# Reading a minibinder interface on a DUF2249 protein

The target is a DUF2249 domain-containing protein from Emticicia, and the sequence here may be just one domain of it.

Target sequence: MTTQQVDNILEKLGDTALLDNFTAVLHEGDLLHILYPTFTLLHYETLIEFCAEEELFFYSANNKGSFQLTLLNDPVYDGE

Starting binder, 82 residues: MSKKEEEKLKERLLREVLKALIFIIENEPGISFDDVEIIVKQIGPGDYVVEVRIKGNEMRIDIKESDKVIEKLRELLKRVNQ

Predicted starting complex, target first:
């Protein structure tokens, strides 16, 4: 992802509930990470619609004490 | 069914799979939700994989096989309890 693409994504995410209550935003090469203290299942519908409109894909991990959302330009590699 | 309708169905299936997983795990005796990791991967348009990890044991389900979620979760829980 370019810095310009990241800025555009964050601007559009700001029009959704997906940027409510995040703790950090990290840009790492082709990955945009958004970290939260928690994330509800209801946000997945918004996330799916956003990714479909923006031609993005996502990875998420929900565990004790954190939730990480990662946005990508390419489908997530599934290692099988 | 149109491509858009199929994708919407897959989105609903993902939500229902996640709800079922959380409900069953929360009601399983001897398992703390603090020991559970749930990972969602979007591997394509309308294509999702859900992984569940509990105490070094894991399961994986492709959303296209959502009818097998209960069977796979029961197998995981059996391994955790061994």
């Amino acid at each position: 992802m370019t810095t310009q693409q990241v800025d555009n994504i964050l601007e559009k995410l700001g029009d959704t509930a997906l940027l409510d209550n995040f703790t950090a935003v990290l840009h790492e090469g082709d990955l945009l990470h958004i970290l939260y203290p928690t994330f509800t299942l209801l946000h997945y519908e918004t996330l799916i619609e956003f990714c479909a409109e923006e031609e993005l894909f996502f990875y998420s991990a929900n565990n004790k004490g954190s939730f990480q959302l990662t946005l990508l330009n390419d489908p997530v590699y599934d290692g099988e | 069914m149109s491509k858009k309708e199929e994708e919407k169905l897959k989105e609903r299936l993902l939500r229902e799979v996640l709800k079922a997983l959380i409900f069953i795990i929360e009601n399983e005796p001897g398992i703390s939700f603090d020991d559970v990791e749930i990972i969602v991967k979007q591997i394509g348009p309308g294509d999702y994989v859900v992984e569940v990890r509990i105490k070094g044991n894991e399961m994986r389900i492709d959303i296209k096989e959502s009818d097998k979620v209960i069977e796979k979760l029961r197998e995981l829980l059996k391994r955790v309890n061994q």

The site centers on a target strand running from Phe57 to Asn63. Nearby are a helix bearing Tyr44, Glu45 and Ile48, and loops carrying Phe39, Leu41, Val76 and Asp78. The binder lays its first strand along the target's strand and its first helix against the target's helix.

All the structures and binding effects described here are computed, and none has been measured. Each mutant is built on the running best, initially the starting binder, and compared with it.

## 1. I39V and I43L

I39V with I43L on the target: a probable impairment, by prediction. Both sit in the binder's first strand. Ile39 rests on the target's Tyr59 and Ala61, while the shorter valine reaches only Ala61. Leu43 keeps isoleucine's contact with target Asp78 and adds Val76, but binder Val49 loses Asp78. Uncovering Tyr59 may be the cost, though the swaps cannot be separated.

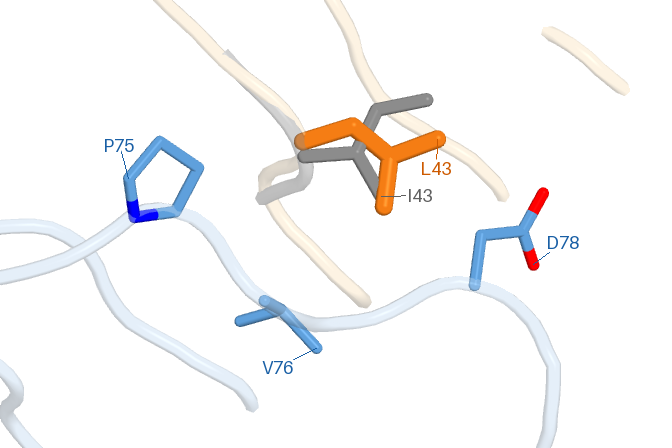
I43L beside target Pro75, Val76 and Asp78, with the old side chain gray, the new one orange and target residues blue. Only one of the repeated predictions is pictured each time, with dashes for its possible hydrogen bonds; the description keeps to bonds found in a majority of the models.

## 2. K8R and K41E

With K8R and K41E, the binder is predicted to bind much less tightly. Helix position 8 has no steady target contact either way. On the first strand, Lys41 lies against the target's Tyr59 and Val76 and forms a salt bridge with Asp78. Glutamate keeps only Tyr59, and binder Ile43, Val49 and Glu51 also part from Asp78. Charge repulsion is the likely explanation.

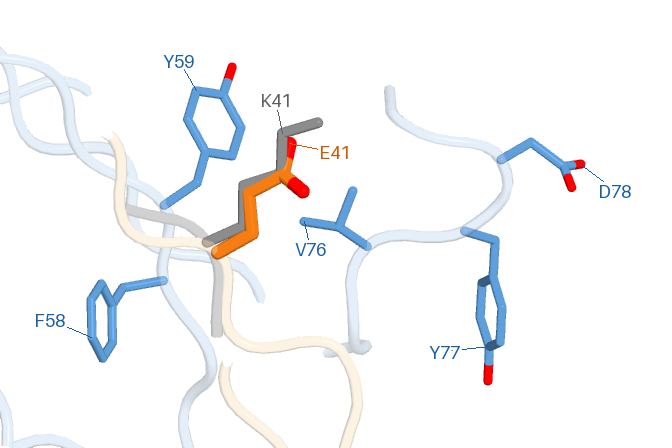
K41E with target Tyr59, Val76 and Asp78.

## 3. L18N and Y48R

The predicted effect of L18N and Y48R, judged against the running best, is a large reduction in binding. The binder's helix residue Leu18 normally meets target Leu41 and Tyr44, while Tyr48, on its second strand, meets target Ile48 and Phe58. The mutant cannot be placed reliably, so its contacts are unknown. Both swaps put strongly polar groups against greasy surfaces, where shedding water is probably costly.

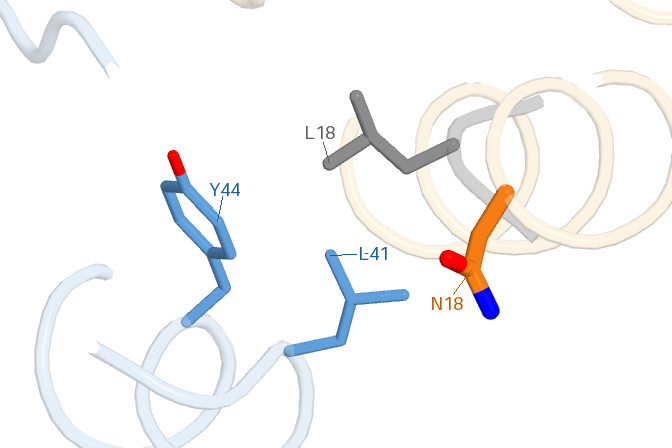
L18N laid onto the earlier design's pose, with target Leu41 and Tyr44.

## 4. P45L and Y48V

The binder receives P45L and Y48V, and the predicted outcome is a steep decline in binding. Its loop residue Pro45 had rested on target Phe57, and Tyr48 on target Ile48 and Phe58. No trustworthy pose emerges. Valine is hydrophobic but may be too short to replace the ring, and losing proline may loosen the loop.

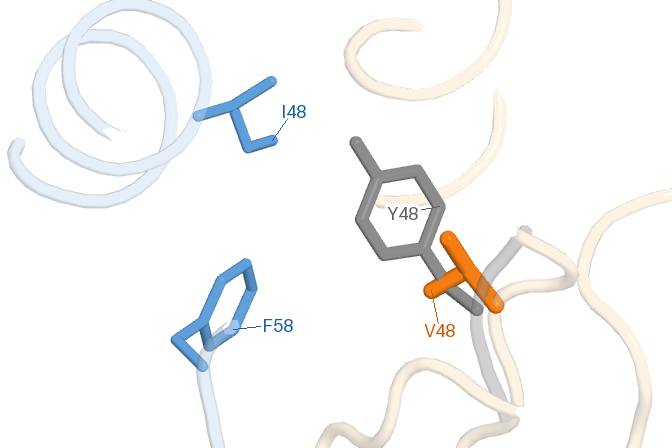
Y48V laid onto the earlier design's pose, with target Ile48 and Phe58.

## 5. I38S and V40W

I38S with V40W on the target: probably a severe impairment, as modelled. These first-strand residues make backbone hydrogen bonds to the target, Ile38 with Asn62 and Val40 with Ser60. Val40 also tucks against target Tyr44 and Phe58. The mutant's placement is uncertain. Tryptophan may overfill that space, while serine gives up isoleucine's strong preference for strands.

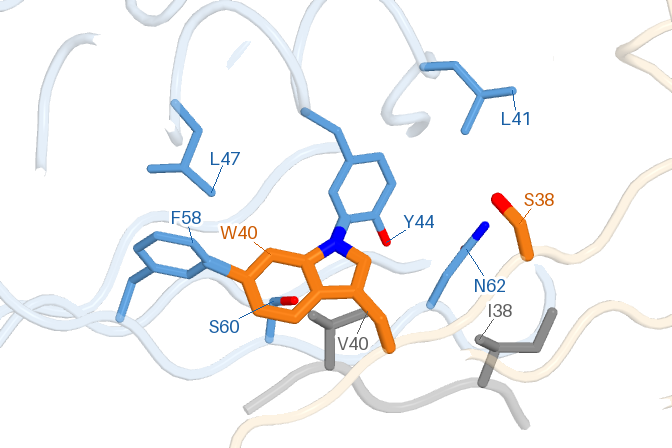
V40W and I38S with target Tyr44, Phe58, Ser60 and Asn62.

## 6. L14K and Q42R

With L14K and Q42R, the binder is expected to hold the target far less tightly. Its helix residue Leu14 only grazes target Ile48. Strand residue Gln42 does much more: it lies against target Phe57 and Phe58, pairs its backbone with Phe58 and Val76, and offers its side chain to Phe58's backbone. With no dependable pose, we can only infer that arginine fits this network poorly, or that lysine disturbs the helix's packing.

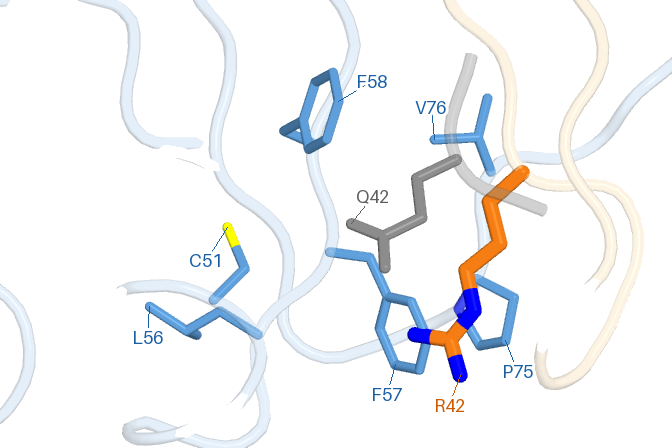
Q42R laid onto the earlier design's pose, with target Phe57, Phe58 and Val76.

## 7. E37D and R60K

The computed effect of E37D and R60K on binding is a reduction. On the binder's first strand, Glu37 only brushes target Ala61, Asn62 and Asn63, whereas aspartate touches Asn63 and hydrogen-bonds to it. On the third strand, Lys60 preserves arginine's salt bridge with target Asp78. These contacts do not explain the drop.

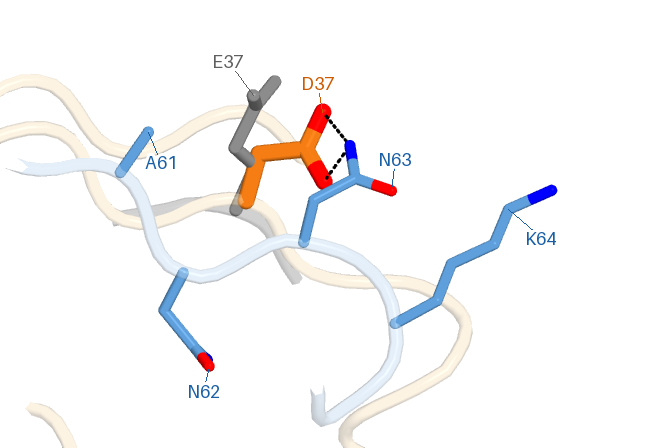
E37D with target Ala61, Asn62 and Asn63.

## 8. L18F and E37Q

Next the binder takes L18F and E37Q, and predicted binding declines. Phe18 meets target Leu41 and Tyr44 as leucine did, and Gln37 gains a hydrogen bond to target Asn63. Elsewhere, binder Glu11 gains target Glu45 and Leu14 gains Tyr44, while Arg15 loses its packing against Glu45 and Val49 loses Asp78. The bulkier ring may nudge the helix into a poorer fit.

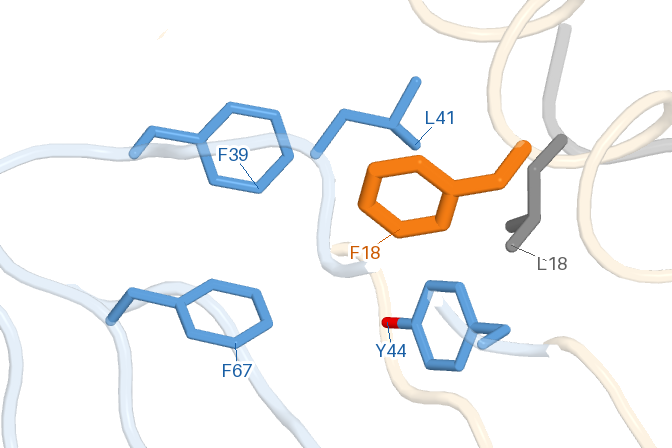
L18F with target Phe39, Leu41 and Tyr44.

## 9. I38M and E51P

I38M with E51P on the target: a probable major impairment, by prediction. Met38 keeps the backbone bond to target Asn62 and adds contact with Phe39. Pro51 removes a binder acid that sat near target Asp78, though binder Val49 loses Asp78 too. Much of that sounds helpful, but proline lacks a backbone NH and may disrupt the binder's second strand.

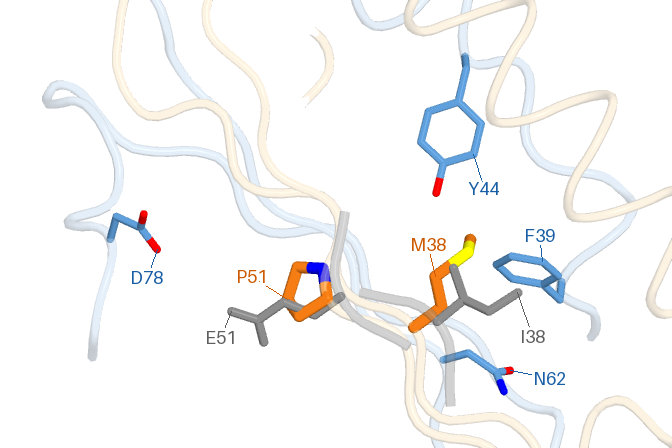
I38M and E51P with target Phe39, Asn62 and Asp78.

## 10. K19R and I43T

With K19R and I43T, the binder is predicted to bind more tightly. On its helix, Lys19 leaned on target Leu41, while Arg19 forms a salt bridge with Glu45. On its strand, Ile43 pressed against target Asp78, while the smaller, polar threonine just skims Pro75, Val76 and Asp78. Binder Phe33 gains target Phe39, and Tyr48 loses Ile48. Either swap could suit the acidic surroundings better. Both carry forward in the new running best.

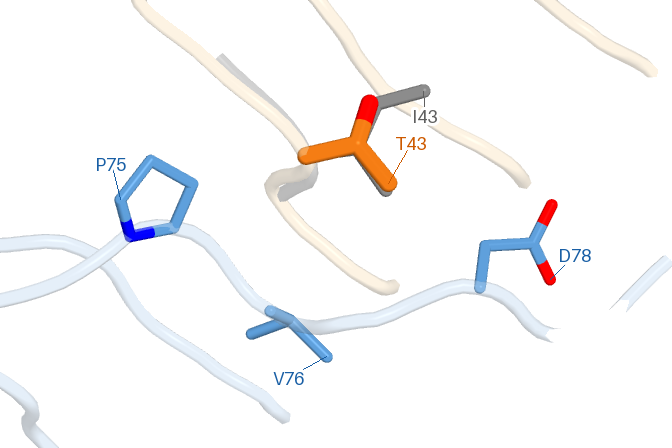
I43T with target Pro75, Val76 and Asp78.

## 11. L13E and I22A

The predicted effect of L13E and I22A is about neutral, so neither is kept. Both lie in the binder's first helix, where position 13 has no steady target contact before or after. Trimming Ile22 to alanine leaves only a faint touch on target Leu41, suggesting that this packing is dispensable.

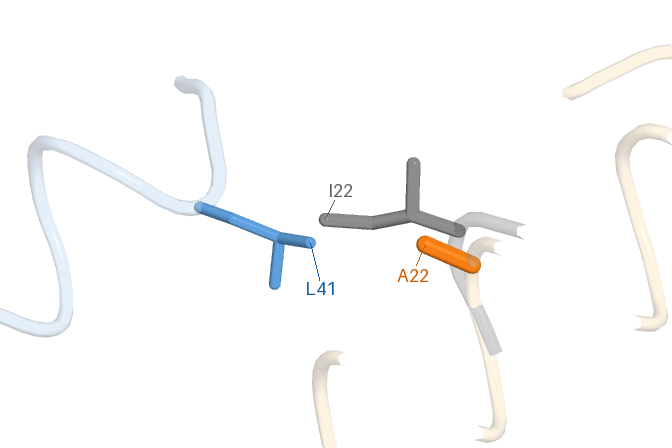
I22A with target Leu41.

## 12. F33M and D34E

Changes F33M and D34E are made to a binder loop, and predicted binding is about unchanged. Methionine gives up Phe33's contact with target Phe39. Asp34 by now only grazes target Lys64 and Gly65, and glutamate grazes just Lys64. Binder Ile39 also loses target Ala61. The loop seems tolerant, but the running best stays.

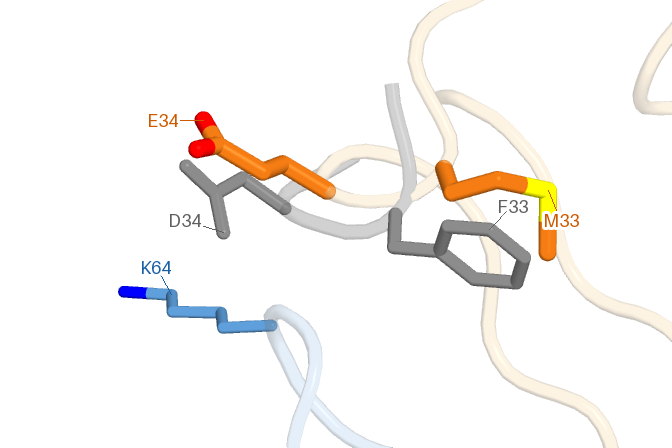
F33M and D34E with target Lys64, the old binder laid onto the new pose.

## 13. L9I and V40I

L9I with V40I on the target: a probable improvement, as computed. Helix position 9 makes no steady target contact in either form. Ile40 retains valine's backbone pairing with target Ser60 and its packing against Tyr44 and Phe58. Binder Tyr48 regains target Ile48, while Leu14 loses it. One extra carbon plausibly fills the aromatic niche better, though L9I may contribute. Both swaps join the running best.

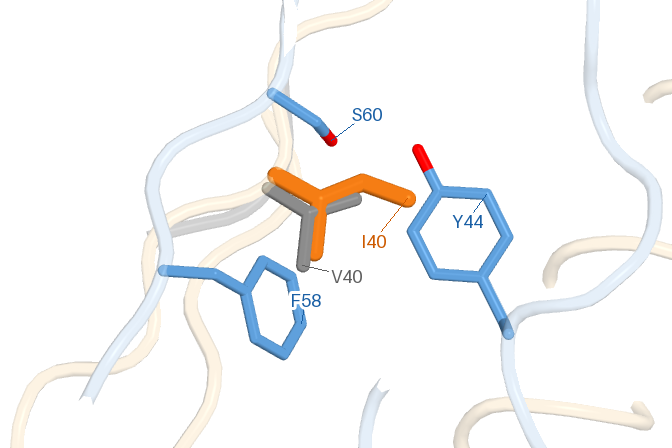
V40I with target Tyr44, Phe58 and Ser60.

## 14. V17I and V80A

With V17I and V80A, the binder is modelled as binding far less tightly. These positions, in its first and second helices, have no steady target contact before or after. Binder Val36 and Ile38 even gain backbone hydrogen bonds to target Asn62. The interface offers no explanation, so the binder's internal packing may be at fault.

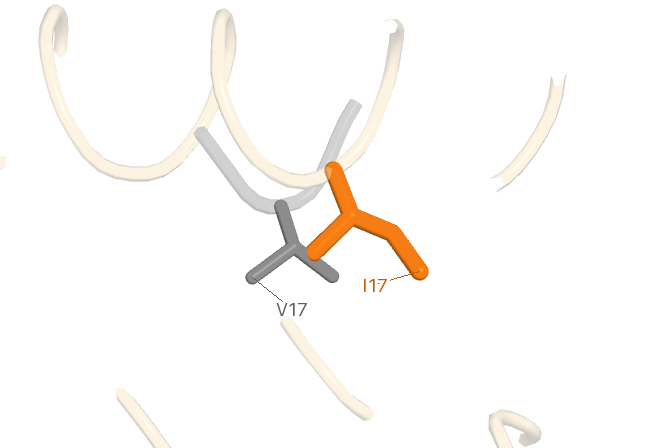
V17I, with no target residue close enough to draw.

## 15. E16R and V49I

Against the running best, the expected effect of E16R and V49I is a large reduction in binding. Binder helix position 16 stays clear of the target. On the second strand, Val49 rests on target Asp78, which isoleucine scarcely reaches despite being larger. That small change hardly accounts for so large a fall.

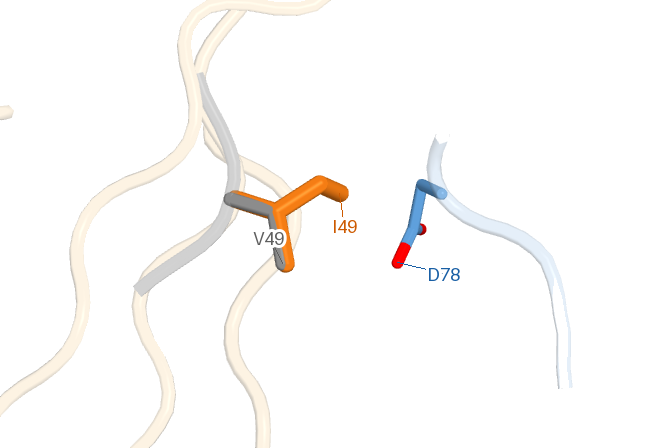
V49I with target Asp78.

## 16. L14F and I38R

The binder takes L14F and I38R, and predicted binding declines sharply. Phe14 packs against target Ile48, which leucine only brushed. But Ile38 had been touching target Phe39 and pairing with Asn62, and arginine does neither. The pose shifts: binder Arg15 loses its salt bridge to target Glu45, Phe33 loses Phe39, and Ile39 loses Ala61. Either a crowded helix or a charge beside Phe39 could be responsible.

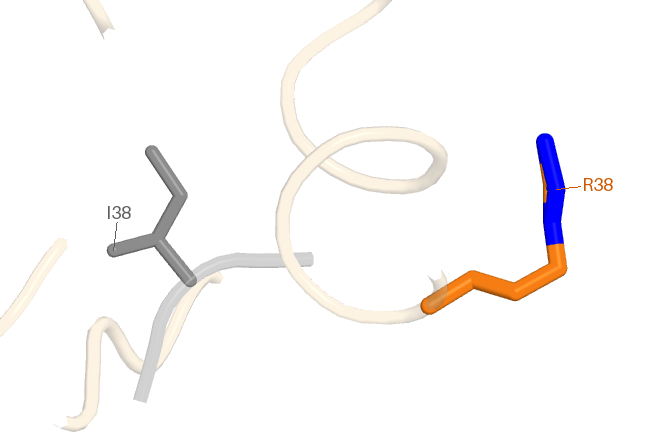
I38R, with the old binder laid onto the new pose and no target residue close enough to draw.

## 17. I25L and K41I

I25L with K41I on the target: probably a large impairment, by prediction. Helix position 25 has no steady target contact either way. Ile41 keeps lysine's packing on target Tyr59 and Val76 but loses Asp78, salt bridge included. Binder Ile38 gains a backbone bond to target Asn62, yet Phe33 loses Phe39, Ile39 loses Tyr59, and Gln42 loses its backbone pairing with Val76. Together with K41E, this suggests that position 41 needs its positive charge.

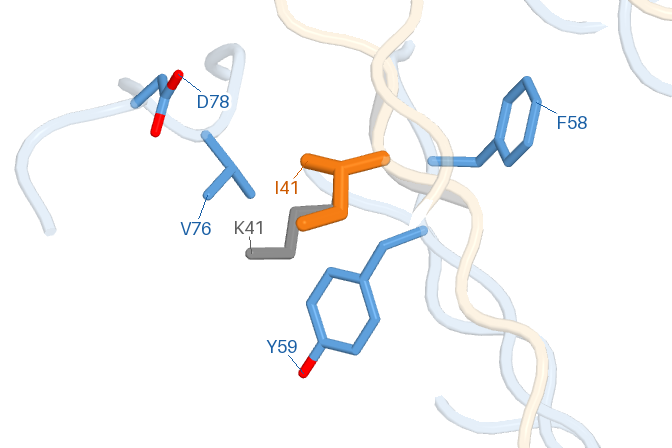
K41I with target Tyr59, Val76 and Asp78.

## What this target wants

The best design overall is mutant 13, carrying L9I, K19R, V40I and I43T. It has a confidently modelled interface and is predicted to bind better than the start.

Final sequence: MSKKEEEKIKERLLREVLRALIFIIENEPGISFDDVEIIIKQTGPGDYVVEVRIKGNEMRIDIKESDKVIEKLRELLKRVNQ

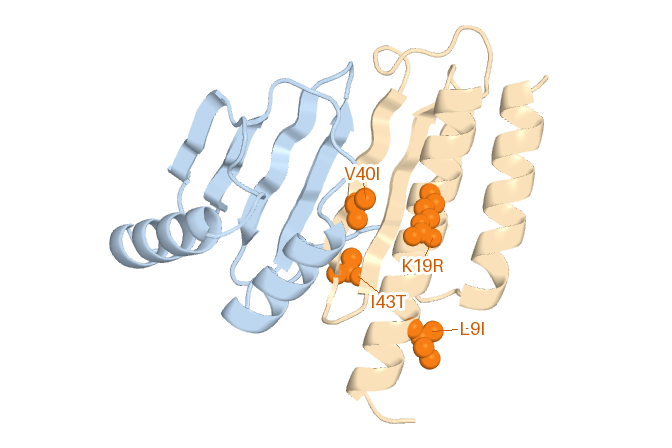
The whole final complex, with the target pale blue, the binder pale orange and side chains that differ from the start as orange spheres.

The predictions favor a binder strand that pairs with the target's backbone: Ile38 with Asn62, Ile40 with Ser60, and Gln42 with Phe58 and Val76. Every swap came with a partner, so individual preferences are inferences. Branched hydrophobic side chains seem to suit binder positions 38 to 40, with Ile39 covering target Tyr59 and Ile40 nestled against Tyr44 and Phe58. Around them, the models favor Leu18 on target Tyr44, Pro45 on Phe57, and the Tyr48 ring on Ile48 and Phe58.

The target's acids appear to want positive partners: binder Lys41 and Arg60 for Asp78, and Arg15 for Glu45. Arg19 and the small, polar Thr43 arrive together with a predicted gain, although the Arg19 salt bridge does not persist in the final model.

The predictions argue against removing the charge at binder position 41, putting strongly polar residues on the hydrophobic patch, oversizing position 40 or placing proline in a strand. An added hydrogen bond to target Asn63 brings no evident reward, and even mild swaps away from the interface can be costly.